The target was a response regulator from the Terrabacteria group, with a CheY-like receiver domain and a winged-helix DNA-binding domain. The site spanned two helices and nearby loops, and the binder was a 118-residue nanobody.

Target sequence: MVKILVVEDTPSEMQLMTLYLKDNGYQVVSTDNAKDGLSMVDKEKPDIVITDVVMEGMNGFEFCRTLKKNPDTESIPVIACTSRNQDLDKLWGKKQGVDVYVTKPYSQEDIIKAVKSVSN

Starting nanobody: EVQLVESGGGLVQPGGSLTLSCAASGSIFRLYVAAWYRQAPGKKRELVAGISNEGDIVYADSVKGRFTISRDNAKNSVYLQMNSLRAEDTAVYYCAVQSYENGSQDHWGQGTLVTVSS

Backbone model:
């Protein structure tokens, strides 16, 4: 069973993402900040990370960069799911190692397509 | 609050060069990702180049090899060196800065016109 870590600081958005992923057969672990997310990647060993970008403390791009610079976690696909939708945001995300960029608002189909695109 | 003022636009012949400058005030500029965007008449505003607070750079494919972005954090400034200019580079060029922290807003300059014409 594919395990997905979700990092999202808005409770209603966390609940929506969790519903969509579980309804499609994924195991979900979650946290509301990126620093705890780093610890959970180590402990839970998720197959995929989905993260918001705009967060206090460590933002989602910094989180992605940290994962991609660590040999133990660099292979984990990172999906950014965020309301940031300017050209710079998307190009900058790619530079930081984001594998797939999903813009809010999104449908269930949007997020499942993104997850499948990084799955083998 | 950040205030941005662009300068350096003007009329230039095809193949020519211009340097655009953007001066930031009112905040700690070094904490932002800085960018140049442009908008040609009848087109959507598009990214030209971006540079992080740490100096990492991205370019739009249409300007790679011809434009160079740089920043000087001591002067709170970002620059765009435009070489080998073409008619399709004609646009209003906007300086922008952005942060990915909660409560942050993007900040935009008023724009500077670049016209590439014979």
């Amino acid at each position: 069973m594919v395990k997905i870590l979700v990092v999202e600081d808005t409770p209603s958005e966390m609940q929506l993402m969790t519903l969509y992923l579980k309804d499609n057969g994924y195991q979900v672990v979650s946290t509301d900040n990126a620093k705890d997310g780093l610890s959970m990647v180590d402990k839970e060993k998720p197959d995929i990370v989905i993260t918001d970008v705009v967060m206090e403390g460590m933002n989602g791009f910094e989180f992605c960069r940290t994962l991609k610079k660590n040999p133990d976690t660099e292979s984990i696909p990172v999906i950014a799911c965020t309301s940031r939708n300017q050209d710079l945001d998307k190009l900058w995300g790619k530079k930081q190692g984001v594998d797939v960029y999903v813009t809010k608002p999104y449908s269930q189909e949007d997020i499942i397509k993104a997850v499948k695109s990084v799955s083998n | 609050e950040v205030q941005l003022v662009e300068s350096g636009g003007g009329l230039v012949q095809p193949g020519g060069s211009l340097t655009l400058s953007c001066a930031a005030s009112g905040s700690i500029f070094r904490l932002y990702v800085a960018a140049w965007y442009r908008q040609a008449p009848g087109k959507k505003r598009e990214l030209v180049a971006g540079i992080s607070n740490e100096g990492d750079i991205v370019y739009a494919d249409s300007v790679k090899g011809r434009f160079t972005i740089s920043r000087d954090n001591a002067k709170n400034s970002v620059y765009l060196q435009m070489n080998s200019l073409r008619a399709e580079d004609t646009a209003v060029y906007y300086c922008a800065v952005q942060s990915y922290e909660n409560g942050s807003q993007d900040h935009w300059g008023q724009g500077t016109l670049v016209t590439v014409s014979s």

On the target, one helix presented L88, D89, W92 and K95, the other carried F61, E62 and R65, and the loops supplied N59 and R84. Numbering was sequential along each chain, with no antibody scheme applied. All structures and effects came from computation, not from experiment. Each nanobody mutant was compared with the parent, the best design up to that point, and its swaps were kept only if it scored above that parent.

The first mutant combined A to V at position 35, in CDR1, with D to E at position 56, in CDR2. A35 had grazed target L88, while D56 had formed a salt bridge with target R65 and rested against W92. The pair was predicted to be deleterious. No reliable binding mode emerged, and either larger side chain could have been responsible.

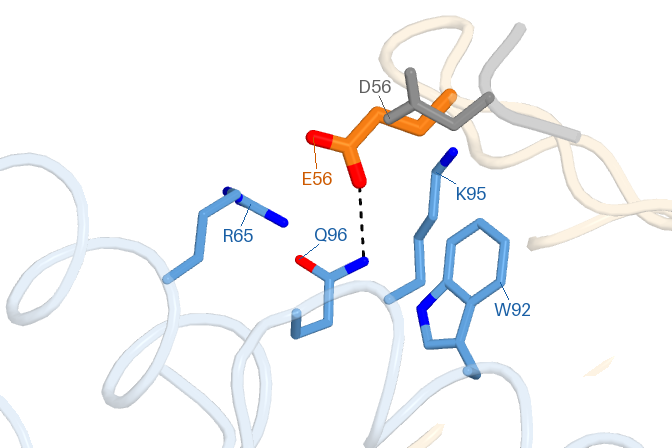
D to E at position 56, with the old side chain gray, the new one orange, and target R65, W92, K95 and Q96 blue. These views use one predicted model apiece and draw its polar contacts as dashes; the text goes by what most predictions agree on, which may be fewer bonds.

The swap of E to Y at position 54 replaced another CDR2 salt-bridge partner of target R65. Its predicted effect was neutral. The tyrosine only brushed R65, suggesting that this salt bridge was dispensable.

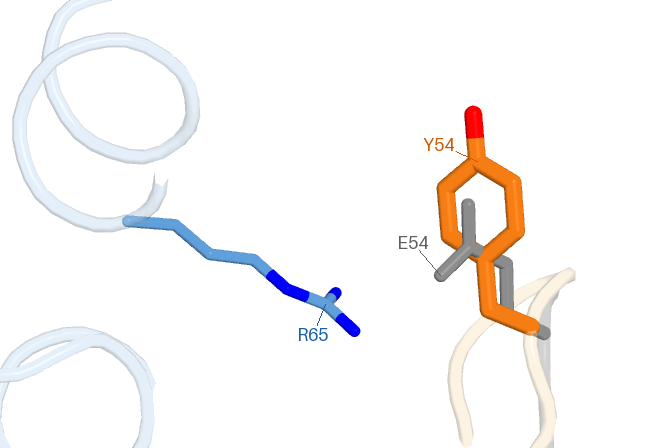
E to Y at position 54, beside target R65.

A to W at position 35 put a large ring where alanine had just reached target L88. This mutant scored below the parent and could not be placed with confidence. The indole may have lacked room in the existing arrangement.

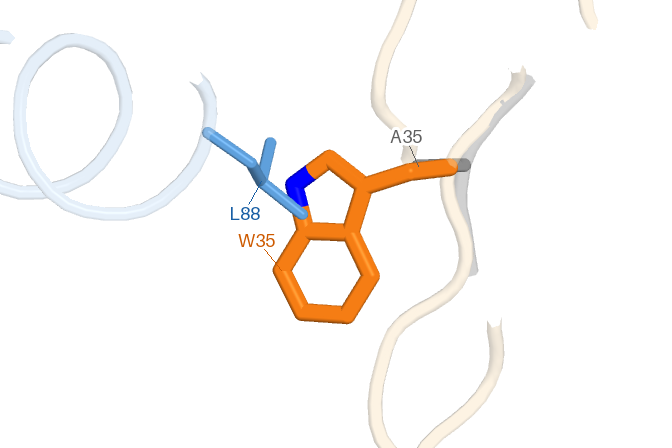
A to W at position 35, overlaid on the parent's pose near target L88.

In CDR3, Q to H at position 98 accompanied Y to S at position 100. Both original residues had hydrogen-bonded to target D89; Q98 had also touched target L88, and Y100 had nestled among target V53, N59, F61, R84 and W92. The prediction was deleterious, with no dependable complex. Loss of the well-embedded ring was a plausible cause, though it was not isolated.

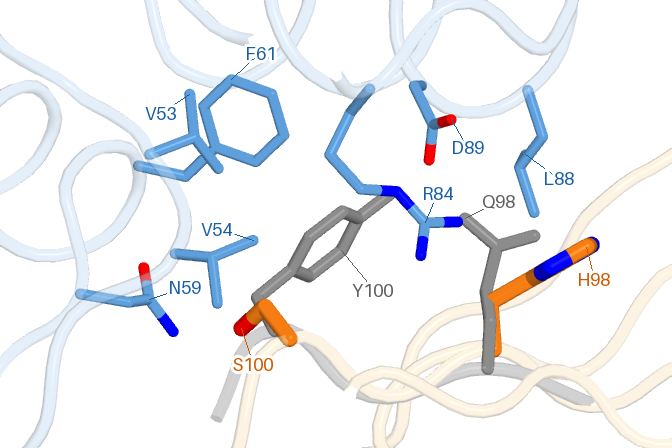
Y to S at position 100 and Q to H at position 98, overlaid on the parent's pose near target F61, L88 and D89.

S to Y at position 52 was paired with E to Y at position 54, changing residues that had contacted target W92 and R65, respectively. The mutant scored about level with the parent. Each tyrosine lay against the same partner as its predecessor, but binder L47, Q98 and Y100 lost some packing, perhaps offsetting any gain.

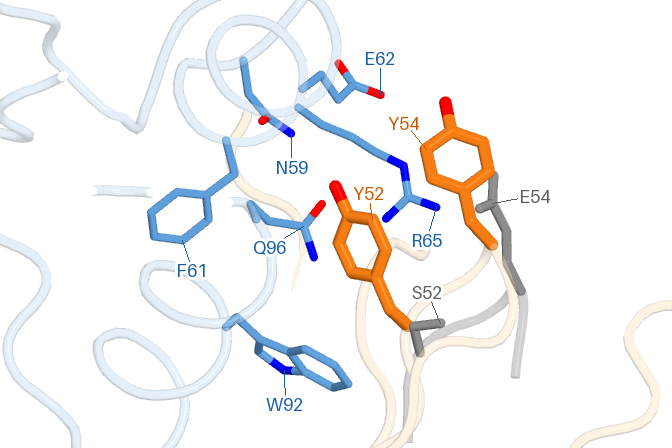
S to Y at position 52 and E to Y at position 54, near target R65 and W92.

V to D at position 33 and A to R at position 35 introduced charges into CDR1, where valine had leaned on target L88 and alanine had skimmed it. Together they were predicted to be deleterious. The pose was uncertain; burying charge beside a leucine may have been costly.

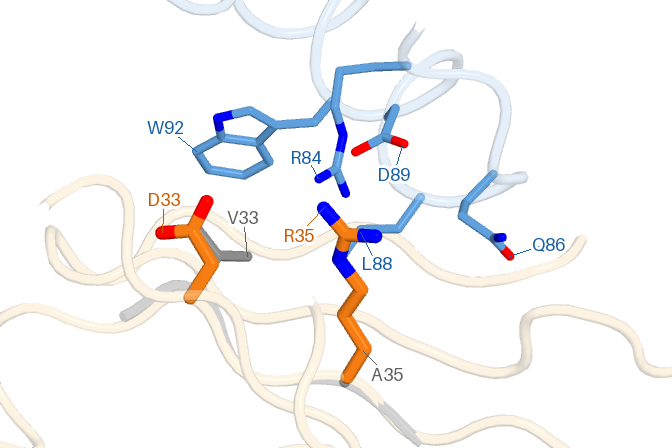
A to R at position 35 and V to D at position 33, overlaid on the parent's pose near target L88, D89 and W92.

Another mutant carried Y to R at position 100 and N to Y at position 102. Y100 had occupied the pocket by target F61 and D89, and N102 had lain along target V54, M55 and E56. It scored below the parent, without a credible docking. Arginine possibly suited the partly nonpolar pocket poorly, although either swap could have been at fault.

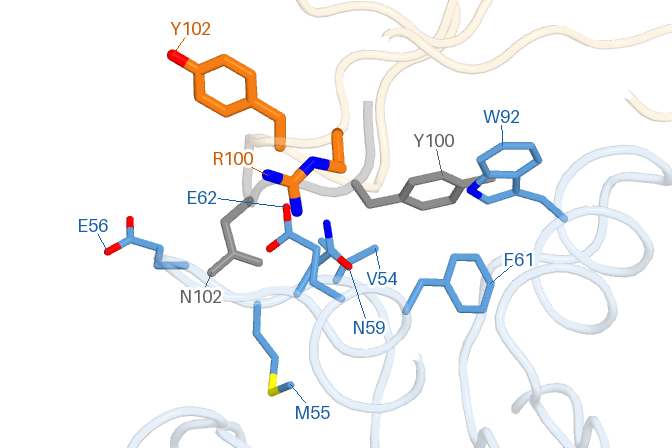
Y to R at position 100 and N to Y at position 102, overlaid on the parent's pose near target M55, F61 and W92.

D to L at position 56 and D to H at position 106 replaced acids that had paired with target R65 and R84, respectively. The computed effect was deleterious. New contacts could not be assigned, but neither replacement offered a negative charge to those arginines, a likely reason.

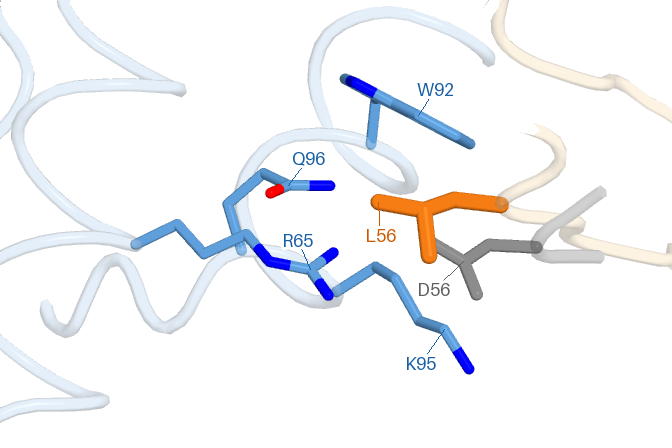
D to L at position 56, near target R65 and W92.

D to Y at position 106 changed only the CDR3 partner of target R84. The mutant scored below the parent and had no well-defined pose. This pointed to a role for the salt bridge, though the ring's bulk could also have interfered.

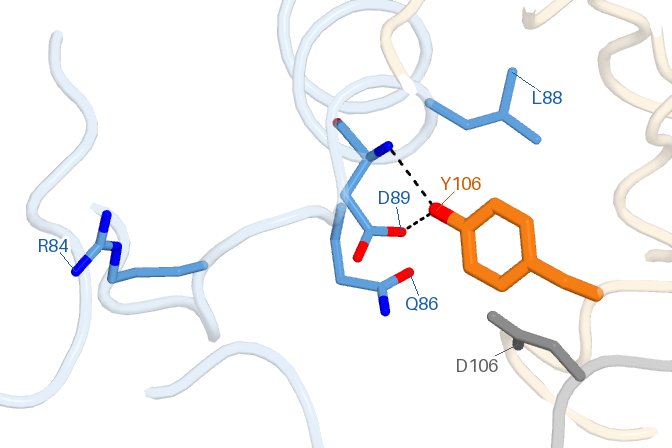
D to Y at position 106, near target R84 and D89.

V to I at position 58 came with Y to L at position 100. V58 had rested on target W92 and K95, and Y100 had hydrogen-bonded to target D89 within its pocket. The combination was predicted to be deleterious, leaving the complex unresolved. Leucine's lack of a ring and hydroxyl may have mattered, but an effect of isoleucine could not be excluded.

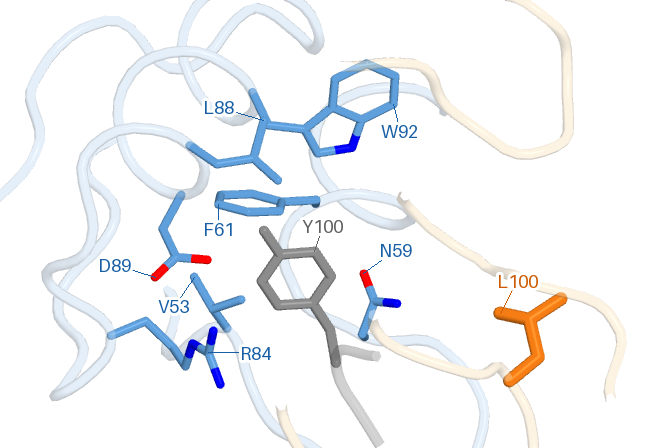
Y to L at position 100, overlaid on the parent's pose near target F61, D89 and W92.

V to D at position 33 was next combined with A to W at position 35, at the two CDR1 positions facing target L88. This mutant scored above the parent and replaced it. The nanobody shifted: both new residues met target W92, D33 hydrogen-bonded to it, and binder N53 gained hydrogen bonds to target E62 and R65. Binder L47 meanwhile left target D87 and L88. Since tryptophan alone had been unfavorable, as had aspartate alongside arginine, the two swaps apparently cooperated to support the new pose.

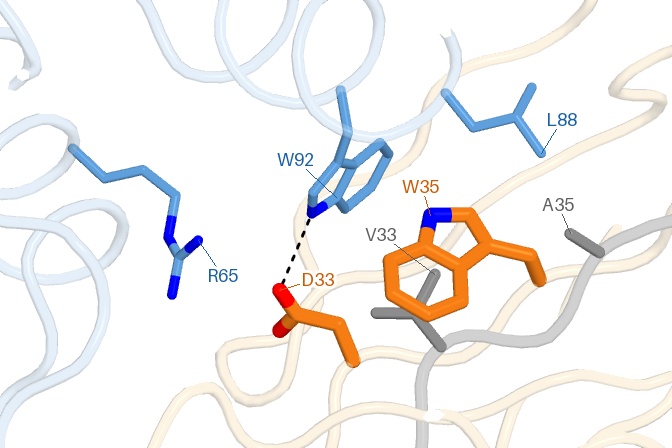
V to D at position 33 and A to W at position 35, with target R65, L88 and W92.

On this background, Q to V at position 98 was joined by E to Y at position 101. Q98 now scarcely reached target R84, and E101 sat near the like-charged target E56. The swaps were predicted to be beneficial and were kept. V98 remained marginal, while Y101 lay against target N59 and hydrogen-bonded to E62. Binder W35 and R45 gained contact with target L88, although some CDR3 hydrogen bonds disappeared. Relief of charge repulsion plausibly contributed, but neither swap was tested alone.

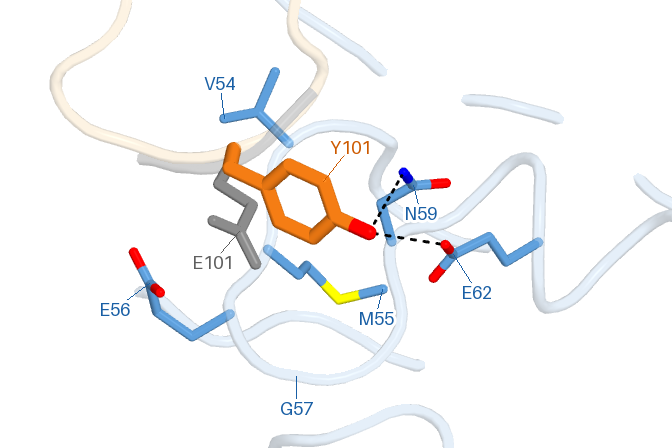
E to Y at position 101, near target E56, N59 and E62.

S to W at position 52 and Y to S at position 101 altered a contact with target W92 and the ring beside target N59 and E62. The result fell below the parent. W52 reached target F61, W92 and Q96, and S101 hydrogen-bonded to target N59 and the G57 backbone, but binder N53, D56 and V58 lost contacts. Crowding in CDR2 or removal of the tyrosine may have outweighed the gains.

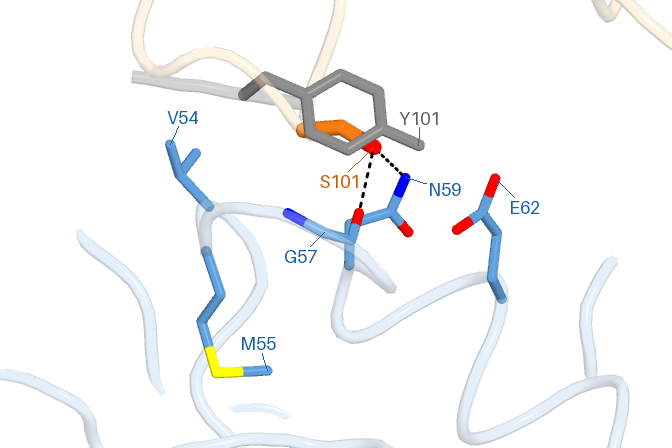
Y to S at position 101, near target G57, N59 and E62.

V to H at position 58 and V to W at position 98 replaced one valine lying on target W92 and K95 and another at the edge of target R84. This mutant scored far below the parent, with no trustworthy pose. Added polarity at 58 or excess bulk at 98 could have explained the drop.

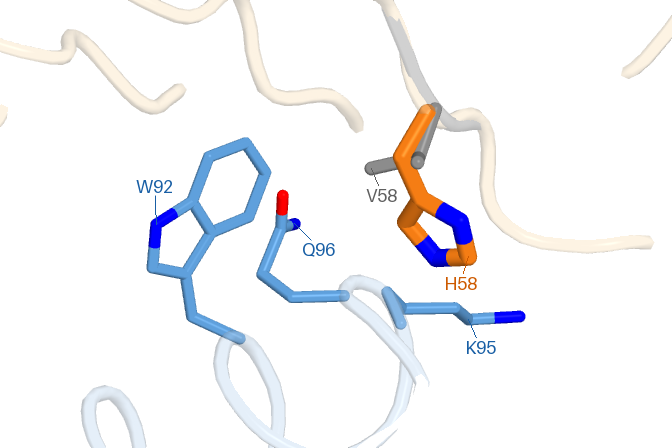
V to H at position 58, overlaid on the parent's pose near target W92, K95 and Q96.

D to W at position 33 and Y to K at position 100 changed the hydrogen-bond partners of target W92 and D89, respectively. The prediction was strongly deleterious, and no clear binding mode remained. Tryptophan may have crowded binder W35, or flexible lysine may have filled the pocket poorly.

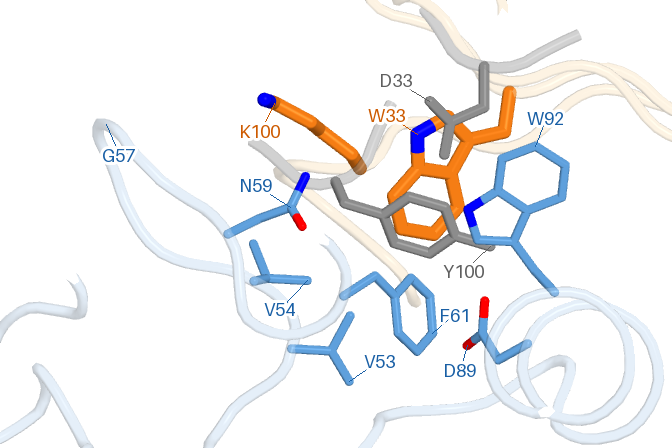
Y to K at position 100 and D to W at position 33, near target F61, D89 and W92.

Y to F at position 100 removed the hydroxyl from the partner of target D89, while D to E at position 106 lengthened the acid paired with target R84. Though conservative, the swaps scored far below the parent and gave no reliable structure. The hydroxyl, the salt-bridge geometry or both seemed to matter.

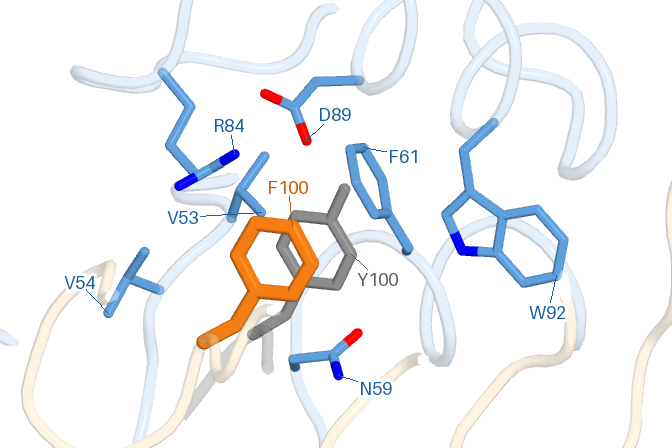
Y to F at position 100, near target F61, R84 and D89.

W to F at position 35 was tested with V to Y at position 98. W35 had contacted target L88, D89 and W92, whereas V98 had only grazed target R84. A large deleterious effect was predicted, and the pose was undetermined. The smaller ring might have left a gap, or position 98 might have had little room for an aromatic residue.

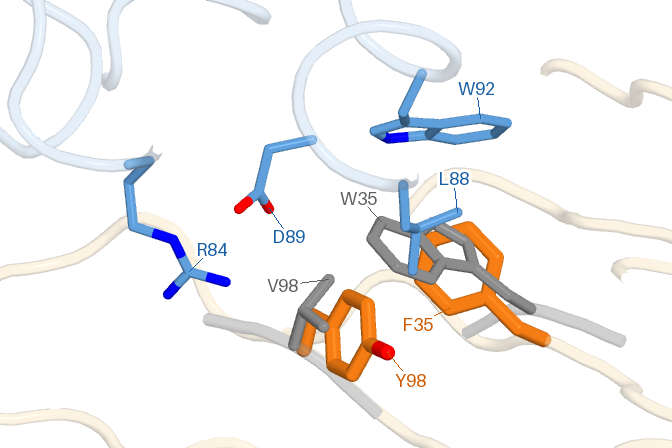
W to F at position 35 and V to Y at position 98, with target R84, L88, D89 and W92.

V to F at position 58 enlarged the side chain resting on target W92 and K95. This single swap was predicted to be beneficial and was carried forward. Phenylalanine kept both contacts and added target Q96, probably covering the helix more fully with its broad nonpolar ring.

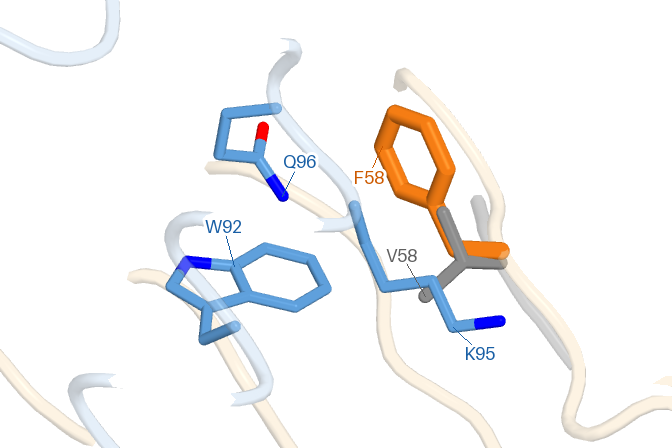
V to F at position 58, with target W92, K95 and Q96.

D to E at position 33 was combined with E to T at position 54. D33 had hydrogen-bonded to target W92, and E54 had formed a salt bridge with target R65 while lying near the acidic target E62. The mutant scored above the parent, and both swaps were retained. E33 touched W92 without the hydrogen bond, while T54 met E62 and hydrogen-bonded to R65. Binder D61 gained a salt bridge to target K95, although binder Y101 lost its bond to E62. Reduced repulsion may have helped, but the credit could not be divided between the swaps.

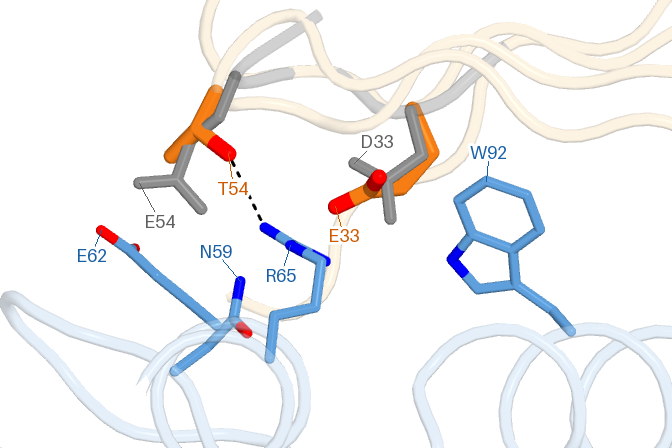
E to T at position 54 and D to E at position 33, near target E62, R65 and W92.

That mutant was the best overall, scoring far above the start with a confidently predicted interface. It differed from the starting nanobody by E33, W35, T54, F58, V98 and Y101.

Final nanobody: EVQLVESGGGLVQPGGSLTLSCAASGSIFRLYEAWWYRQAPGKKRELVAGISNTGDIFYADSVKGRFTISRDNAKNSVYLQMNSLRAEDTAVYYCAVVSYYNGSQDHWGQGTLVTVSS

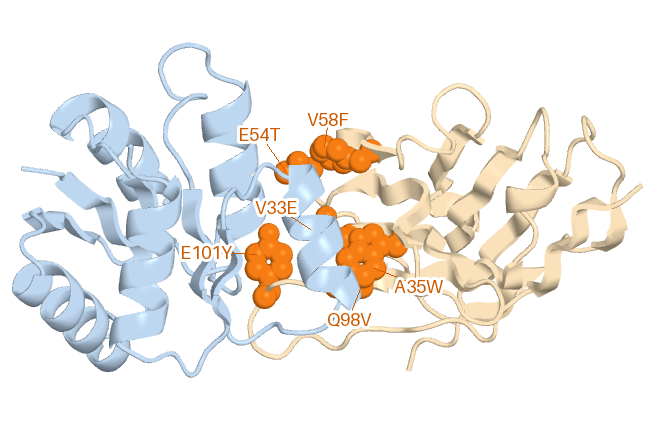
The final complex, with the target pale blue, the binder pale orange and side chains differing from the start as orange spheres.

Overall, the predictions favored a binder that covered target L88 and W92 with aromatic side chains: W35, accompanied by an acid at position 33, and F58 extending toward target K95 and Q96. They favored tyrosine at 100, filling the pocket and hydrogen-bonding to target D89, and aspartates at 56 and 106 opposite target R65 and R84. Near the acidic target E56 and E62, the preferred designs carried uncharged polar residues, T54 and Y101, in place of glutamates. Changes to avoid included replacing binder Y100, D56 or D106, placing arginine at 35 and putting large rings at 98, although most of that evidence came from paired swaps.